Let's begin with a lysine. It sits in a loop just past the end of a helix in our target, a DUF4259 domain-containing protein, and our starting nanobody meets it with both polar and hydrophobic side chains.

Here is the target: MGAWGTGIFENDDVLDWKADLLDSDDIELIEETIEEVLEEEYIDSDLASNALGAIEILAALQGSPGKEIMNNRSNTEDLYDWIDKHKGKGKKLISKAKRAVKKIKKDSELKELWEESEEYSICLNTIEDLENRL

And here is the starting nanobody: QVQLVESGGGLVQAGGSLRLSCAASGFTFGIYAVWWYRQAPGKEREWVAAIRTNTGNTWYADSVKGRFTISRDNAKNTVYLQMNSLKPEDTAVYYCNVLEDSSGDDLNFYWGQGTQVTVSA

Predicted starting complex, target first:
Amino acid sequence: MGAWGTGIFENDDVLDWKADLLDSDDIELIEETIEEVLEEEYIDSDLASNALGAIEILAALQGSPGKEIMNNRSNTEDLYDWIDKHKGKGKKLISKAKRAVKKIKKDSELKELWEESEEYSICLNTIEDLENRL
Amino acid sequence: QVQLVESGGGLVQAGGSLRLSCAASGFTFGIYAVWWYRQAPGKEREWVAAIRTNTGNTWYADSVKGRFTISRDNAKNTVYLQMNSLKPEDTAVYYCNVLEDSSGDDLNFYWGQGTQVTVSA
């Protein structure tokens, strides 16, 4: 599965994960994904990508969506009804989400892949923008 | 009880300005964030602008950036959407959505009833 951009939803892994979320009636998948980051000693790029998507959606549920969700991109427009239905849910997860973002930034396969690319600073800015919205 | 009162809508010619208000009262906890949404006939509801009340941070849709400004009057517990350089495609019902802090696992949220903005050519 590949990535085609620097956005949180610009990869096949997070889009597959999103399809699973859209089939659900609650935020359990978001919670489970965040908790998995916190529990794992090694965070591979699939888990990191899915967790950043989960946390971006969580931020949107708290009323602070990022640019990818806000601007109706083809990868995120299907989330609008789901987010509206679940708005406000998951306040309790914000502390865990902050810890998960920091862990992914510090020590993950995704961070290692960014460091090998010429787009590292763009990727870092993207995650730091998310972090500031939590 | 919680009340949200939107106002300031109306008919305006293209190029004109309107200022929408969302006055909030009756909340038990602090206001966490306020969003403006709009929905045009036959279209899906879209996000327009937002403000996070504890930081003052603001966000705008690309379609309104540079033309619309969201702000808050803390003394009146009111959020404003200043809409300048209005275009016919800005015609829609505008809704405020308020997110209230809570003692529980989730935020509370409330929708206003909407205010009509019509921009004529």

All the structures and outcomes that follow are computed predictions, plausible but untested by experiment. Numbering runs sequentially along each chain and follows no antibody scheme.

That lysine is the target's K87. The binder's CDR3 follows the target from there to K92, while CDR1, CDR2 and the framework cover the neighbouring surface around target residues Q62 to N71. We compare each variant with the baseline, meaning the best design so far.

## Variant 1: W35R/D106E

According to the structural model, W35R/D106E greatly decreases binding to the target. In the baseline, W35 in CDR1 lies against the target's G63, P65 and M70 and hydrogen-bonds to the G63 backbone. D106 in CDR3 rests on the target's K89 and bonds to the backbone of G90.

The variant cannot be placed reliably, so we have no new contacts to read. Arginine may be a poor substitute for a broad ring on that largely nonpolar patch, but either change could be responsible. We keep the starting design.

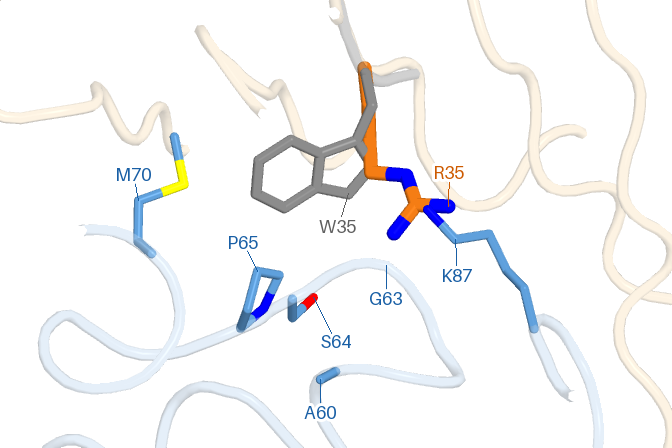
W35R, laid onto the earlier design's pose, with the old side chain gray, the new one orange, and target residues including G63, P65 and M70 blue. In every panel, a dashed line is a polar contact in that particular model; the description keeps to bonds found in a majority of the models.

## Variant 2: T53F

If T53F is made, binding to the target is likely to be better. Yet neither threonine nor phenylalanine at this CDR2 position keeps a steady contact with the target. Elsewhere, the binder's framework residue Y37 comes to rest against the target's D84, but the contacts don't really explain the gain. T53F joins the baseline.

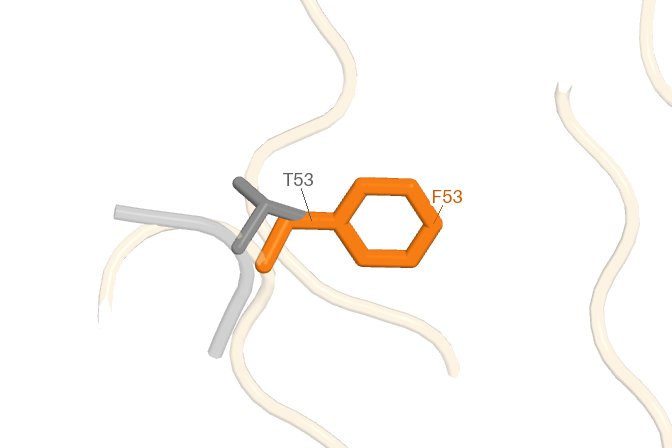
T53F, with no target residue near enough to be drawn.

## Variant 3: W35H/L99Y

With W35H/L99Y, this binder is predicted to grip the target far worse. Histidine keeps tryptophan's contacts with the target's G63 and P65, including the backbone hydrogen bond, but misses A60 and K87, which tryptophan reaches in this baseline. In CDR3, tyrosine retains leucine's contacts with the target's Q62 and K87 and adds G63.

In the binder's framework, Y37 lets go of target D84, and W47 of target I69. The smaller ring at 35 may leave the interface underfilled, though the tyrosine could also be at fault. Neither change is kept.

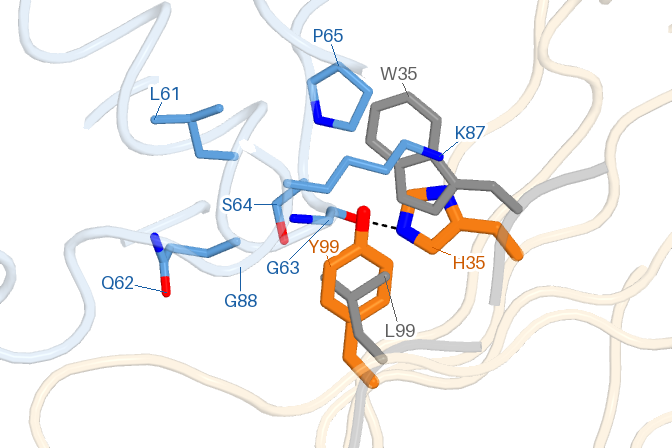
W35H/L99Y, with target residues including Q62, G63, P65 and K87.

## Variant 4: W59Q/L99F

With W59Q/L99F in place, predicted binding is stronger than for the baseline. Where leucine touches the target's Q62 and K87, phenylalanine also covers G63 and G88. Glycines leave their backbone exposed, which plausibly suits a flat ring.

In CDR2, glutamine keeps tryptophan's contact with the target's R133 but gives up S64 and a backbone bond to P65. The binder's R45 gains target Y80, while its Y37 loses target D84 and K87, and its R52 loses a bond to target S64. We can't divide the credit between the two changes, and both go forward.

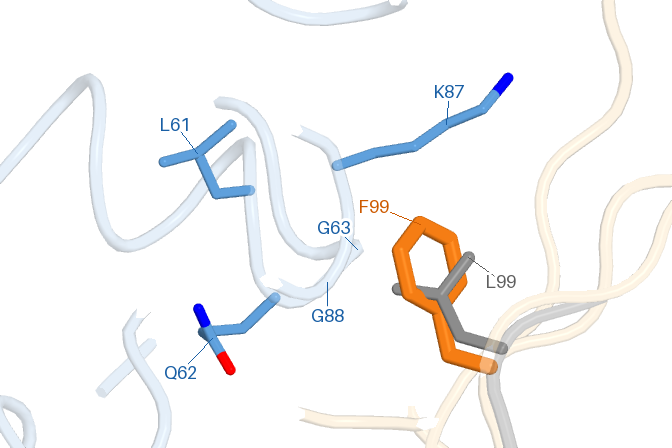
L99F, with target residues L61, Q62, G63, K87 and G88.

## Variant 5: A50G

According to the structural model, A50G leaves binding essentially unaffected. Removing this CDR2 methyl group removes its contact with the target's P65. Other contacts shift both ways: for example, the binder's W35 gains target M70 and a backbone bond to G63, while its Q59 loses target R133. These shifts may roughly cancel, and alanine stays.

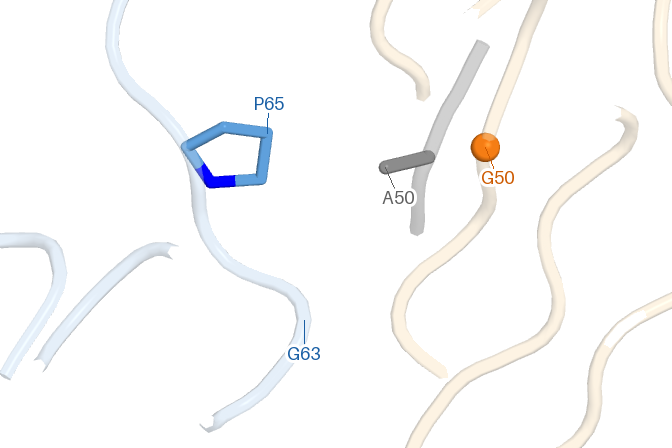
A50G, with target residues G63 and P65.

## Variant 6: F109V

If we make F109V, binding is likely to improve. We are back at the target's K87, whose long hydrocarbon stem offers a surface to pack against. Both phenylalanine and valine touch that lysine from CDR3, but with valine, the binder's framework residue W111 reaches it too. Perhaps the smaller side chain makes room for the tryptophan. F109V enters the baseline.

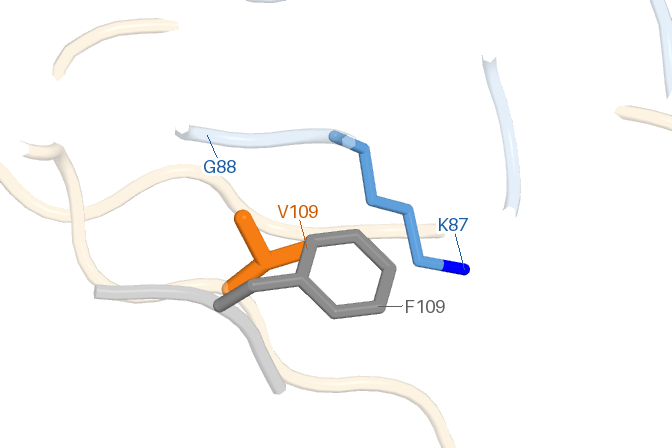
F109V, with target residues K87 and G88.

## Variant 7: D106N

With D106N, the binder is expected to grip the target about as well as before. Like aspartate, asparagine lies against the target's K89 and hydrogen-bonds to the G90 backbone. We have removed the charge while keeping the shape, which suggests that charge matters little here, even beside a lysine. The baseline keeps D106.

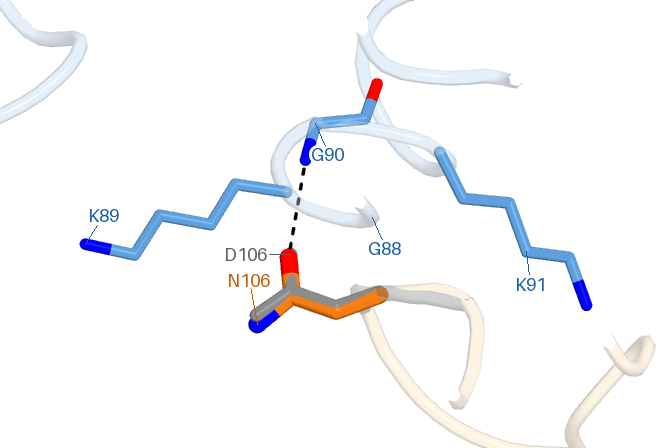
D106N, with target residues G88, K89, G90 and K91.

## Variant 8: Y32F/S102N

With Y32F/S102N in place, modelled binding is about the same as for the baseline. In CDR1, the ring at 32 touches the target's Q62 with or without its hydroxyl. In CDR3, residue 102 keeps its backbone hydrogen bond to the target's K91, and asparagine adds one from its side chain.

The binder's G104 also bonds to that lysine, but its D105 loses a salt bridge to target K92, possibly offsetting the gains. Neither change is carried forward.

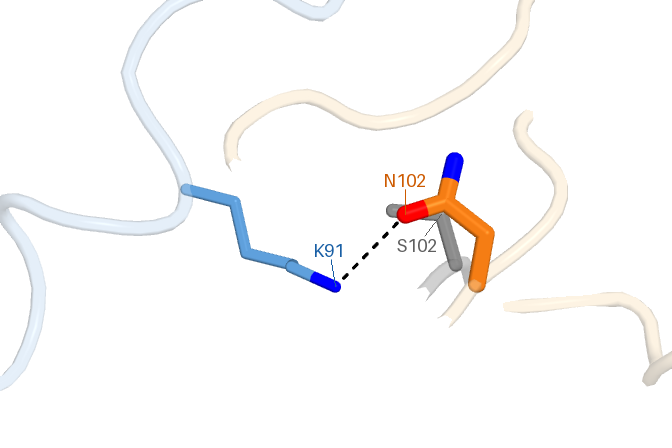
S102N, with target residue K91.

## Variant 9: D106P

According to the structural model, D106P decreases binding to the target. Proline still touches the target's K89 and adds G88, but the hydrogen bond to G90 is gone.

Next door, the binder's D105 shifts toward target G90. It makes new hydrogen bonds but surrenders its backbone pairing with target K91 and K92, along with the K92 salt bridge. Proline restricts the backbone and has no amide hydrogen, so it may pull this stretch of CDR3 out of register. We leave it behind.

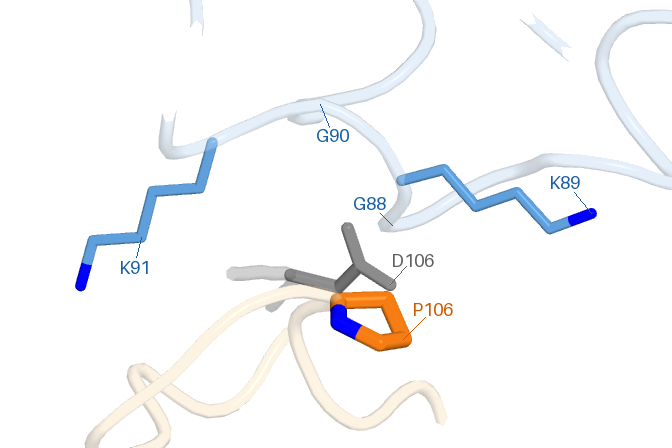
D106P, with the target's G88 through K91.

## Variant 10: S102Q

If S102Q is made, binding is likely to be comparable. The hydrogen bond to the target's K91 comes from the binder's backbone, so glutamine makes it just as serine does. The binder's W47 picks up target P65, with no evident benefit. Serine stays.

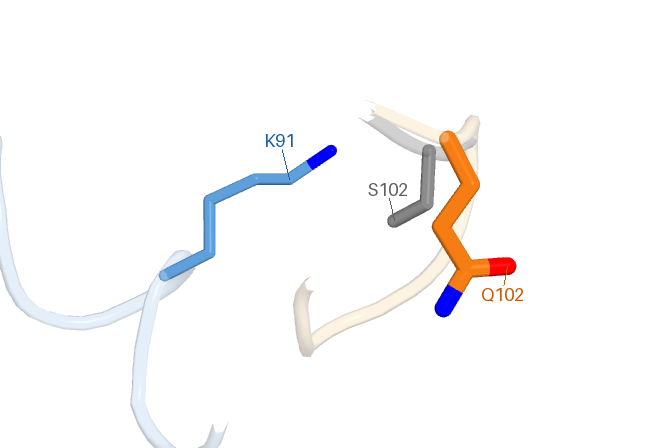
S102Q, with target residue K91.

## Variant 11: D106Y

With D106Y, the binder is predicted to grip the target worse. Tyrosine gives up aspartate's hold on the target's K89 and G90 and only grazes G88 and K91.

Although the binder's G104 gains a bond to target K91, other parts of CDR3 loosen: F99 loses target G88, D105 its backbone pairing with target K92, and L107 its contact with target K91. A bulky ring seems to fit poorly where the two loops meet, so we keep aspartate.

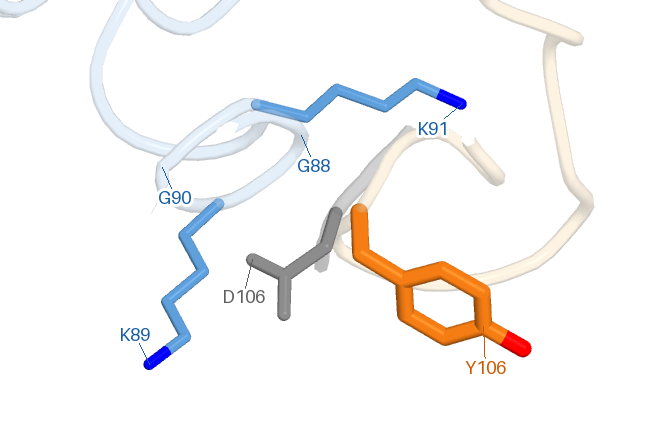
D106Y, with the target's G88 through K91.

## Variant 12: A50M/D106S

With A50M/D106S in place, computed binding is much weaker than for the baseline. Methionine loses alanine's contact with the target's P65 and merely brushes G63 and S64. Serine skims the target's G88 to K91 without aspartate's bond to G90.

Despite some gains elsewhere, the binder's Q59 loses target R133, its F99 loses target G88, and its D105 loses the salt bridge. Methionine may be too long, serine too short, or both. Neither goes forward.

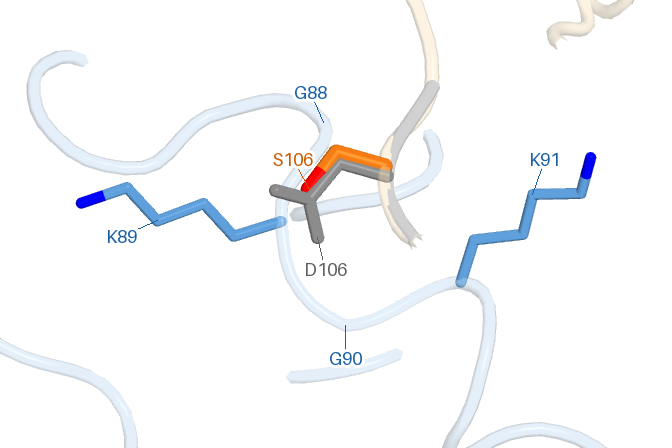
D106S, with the target's G88 through K91.

## Variant 13: F99I

According to the structural model, F99I weakens binding. Here we see position 99 on its own. Phenylalanine spans the target's Q62, G63, K87 and G88, whereas isoleucine reaches only K87.

The binder's W35 and Y37 gain contacts, but its R45 loses target Y80 and a salt bridge to D81, and its Q59 loses target R133. Hydrophobicity alone appears insufficient, since a compact, branched side chain doesn't bridge the two target segments as the ring does. F99 stays.

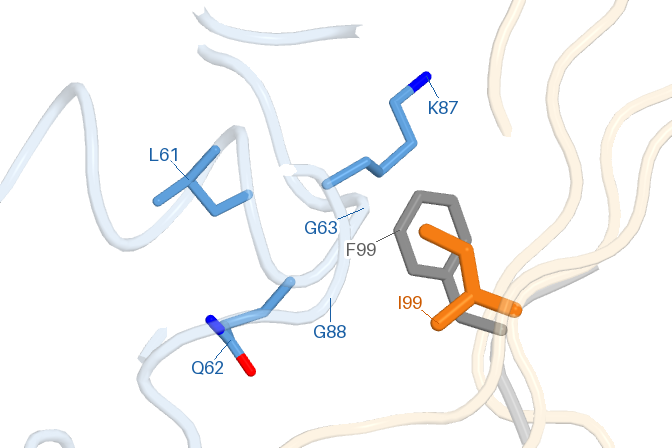
F99I, with target residues L61, Q62, G63, K87 and G88.

## Variant 14: L107D

If L107D is made, binding is likely to be far poorer. This CDR3 leucine nestles against the target's Q62, G88 and K91. Aspartate keeps the backbone pairing with G88 and the contact with K91, even adding a salt bridge there, but no longer packs against Q62 or G88.

The binder's Y32, R52 and F99 lose contacts too. A carboxylate is costly to strip of water, and the salt bridge probably cannot repay both that cost and the lost packing. We keep leucine.

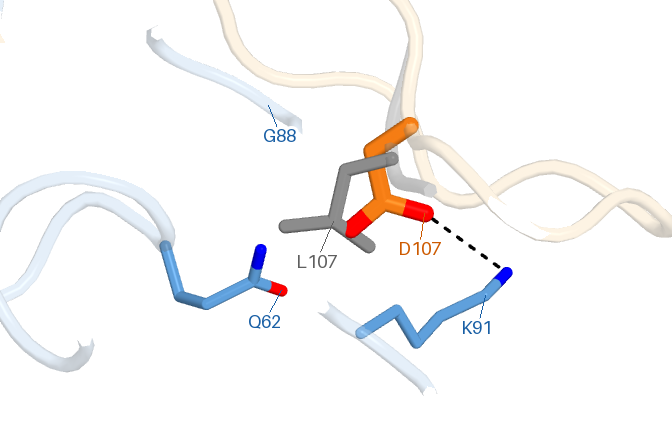
L107D, with target residues Q62, G88 and K91.

## Variant 15: D105R

With D105R, the binder is expected to hold the target less well. This CDR3 position still pairs with the backbone of the target's K91 and K92 and still lies against K92. But the salt bridge is replaced by two positive charges close together, which likely explains the loss. A new contact between binder N97 and target K87 doesn't make up for it, and D105 stays.

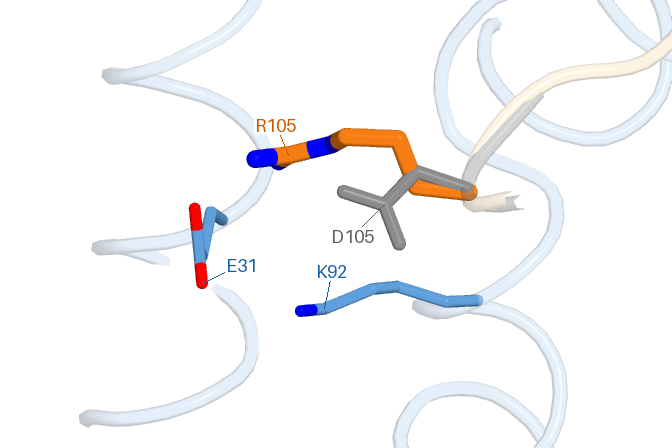
D105R, with target residues E31 and K92.

## Variant 16: S102H

With S102H in place, predicted binding is about level with the baseline. Histidine preserves serine's backbone bond to the target's K91, and the binder's G104 adds another. As with asparagine and glutamine, the side chain seems to matter little. The baseline is unchanged.

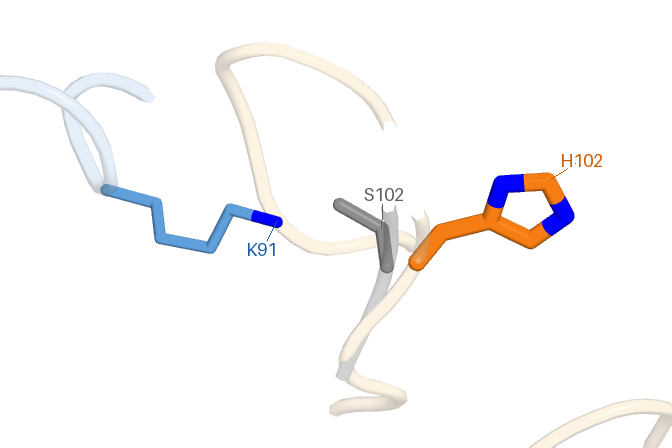
S102H, with target residue K91.

## What this target wants

The best design overall carries T53F/W59Q/L99F/F109V and is predicted to bind far better than the starting nanobody.

Here is its sequence: QVQLVESGGGLVQAGGSLRLSCAASGFTFGIYAVWWYRQAPGKEREWVAAIRFNTGNTQYADSVKGRFTISRDNAKNTVYLQMNSLKPEDTAVYYCNVFEDSSGDDLNVYWGQGTQVTVSA

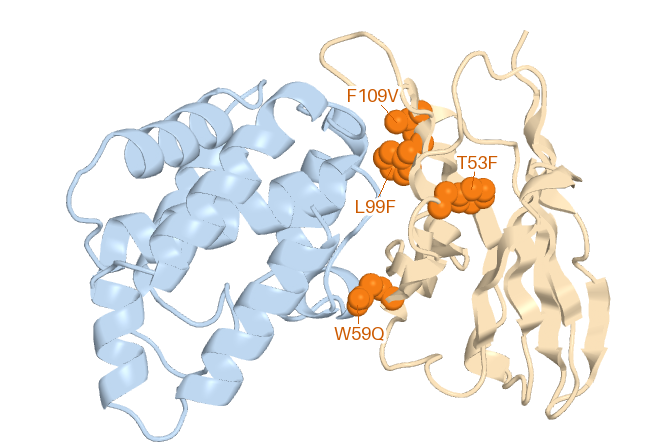
The final complex, with the target pale blue, the binder pale orange, and the side chains of T53F/W59Q/L99F/F109V as orange spheres.

So what do the predictions favor? First, nonpolar packing where the target's Q62 and G63 meet K87 and G88: on the binder, that means phenylalanine at 99, leucine at 107, and valine at 109, with W111 joining it on the lysine. Second, a CDR3 that follows the target's backbone, with an acid at 105 facing target K92 and a short hydrogen-bonding side chain, aspartate or asparagine, at 106. Binder position 102 accepts several polar side chains.

Around that core, the binder's W35, R45, W47, R52 and D62 extend the interface. Keeping W35 looks prudent, though it is never changed alone. F53 is favored for reasons the contacts don't show, and Q59 is supported only in company with F99.

The predictions argue against aspartate at 107, a positive charge at 105, proline or a bulky ring at 106, and isoleucine at 99. Even among so many target lysines, they favor an acid only where it leaves the packing intact.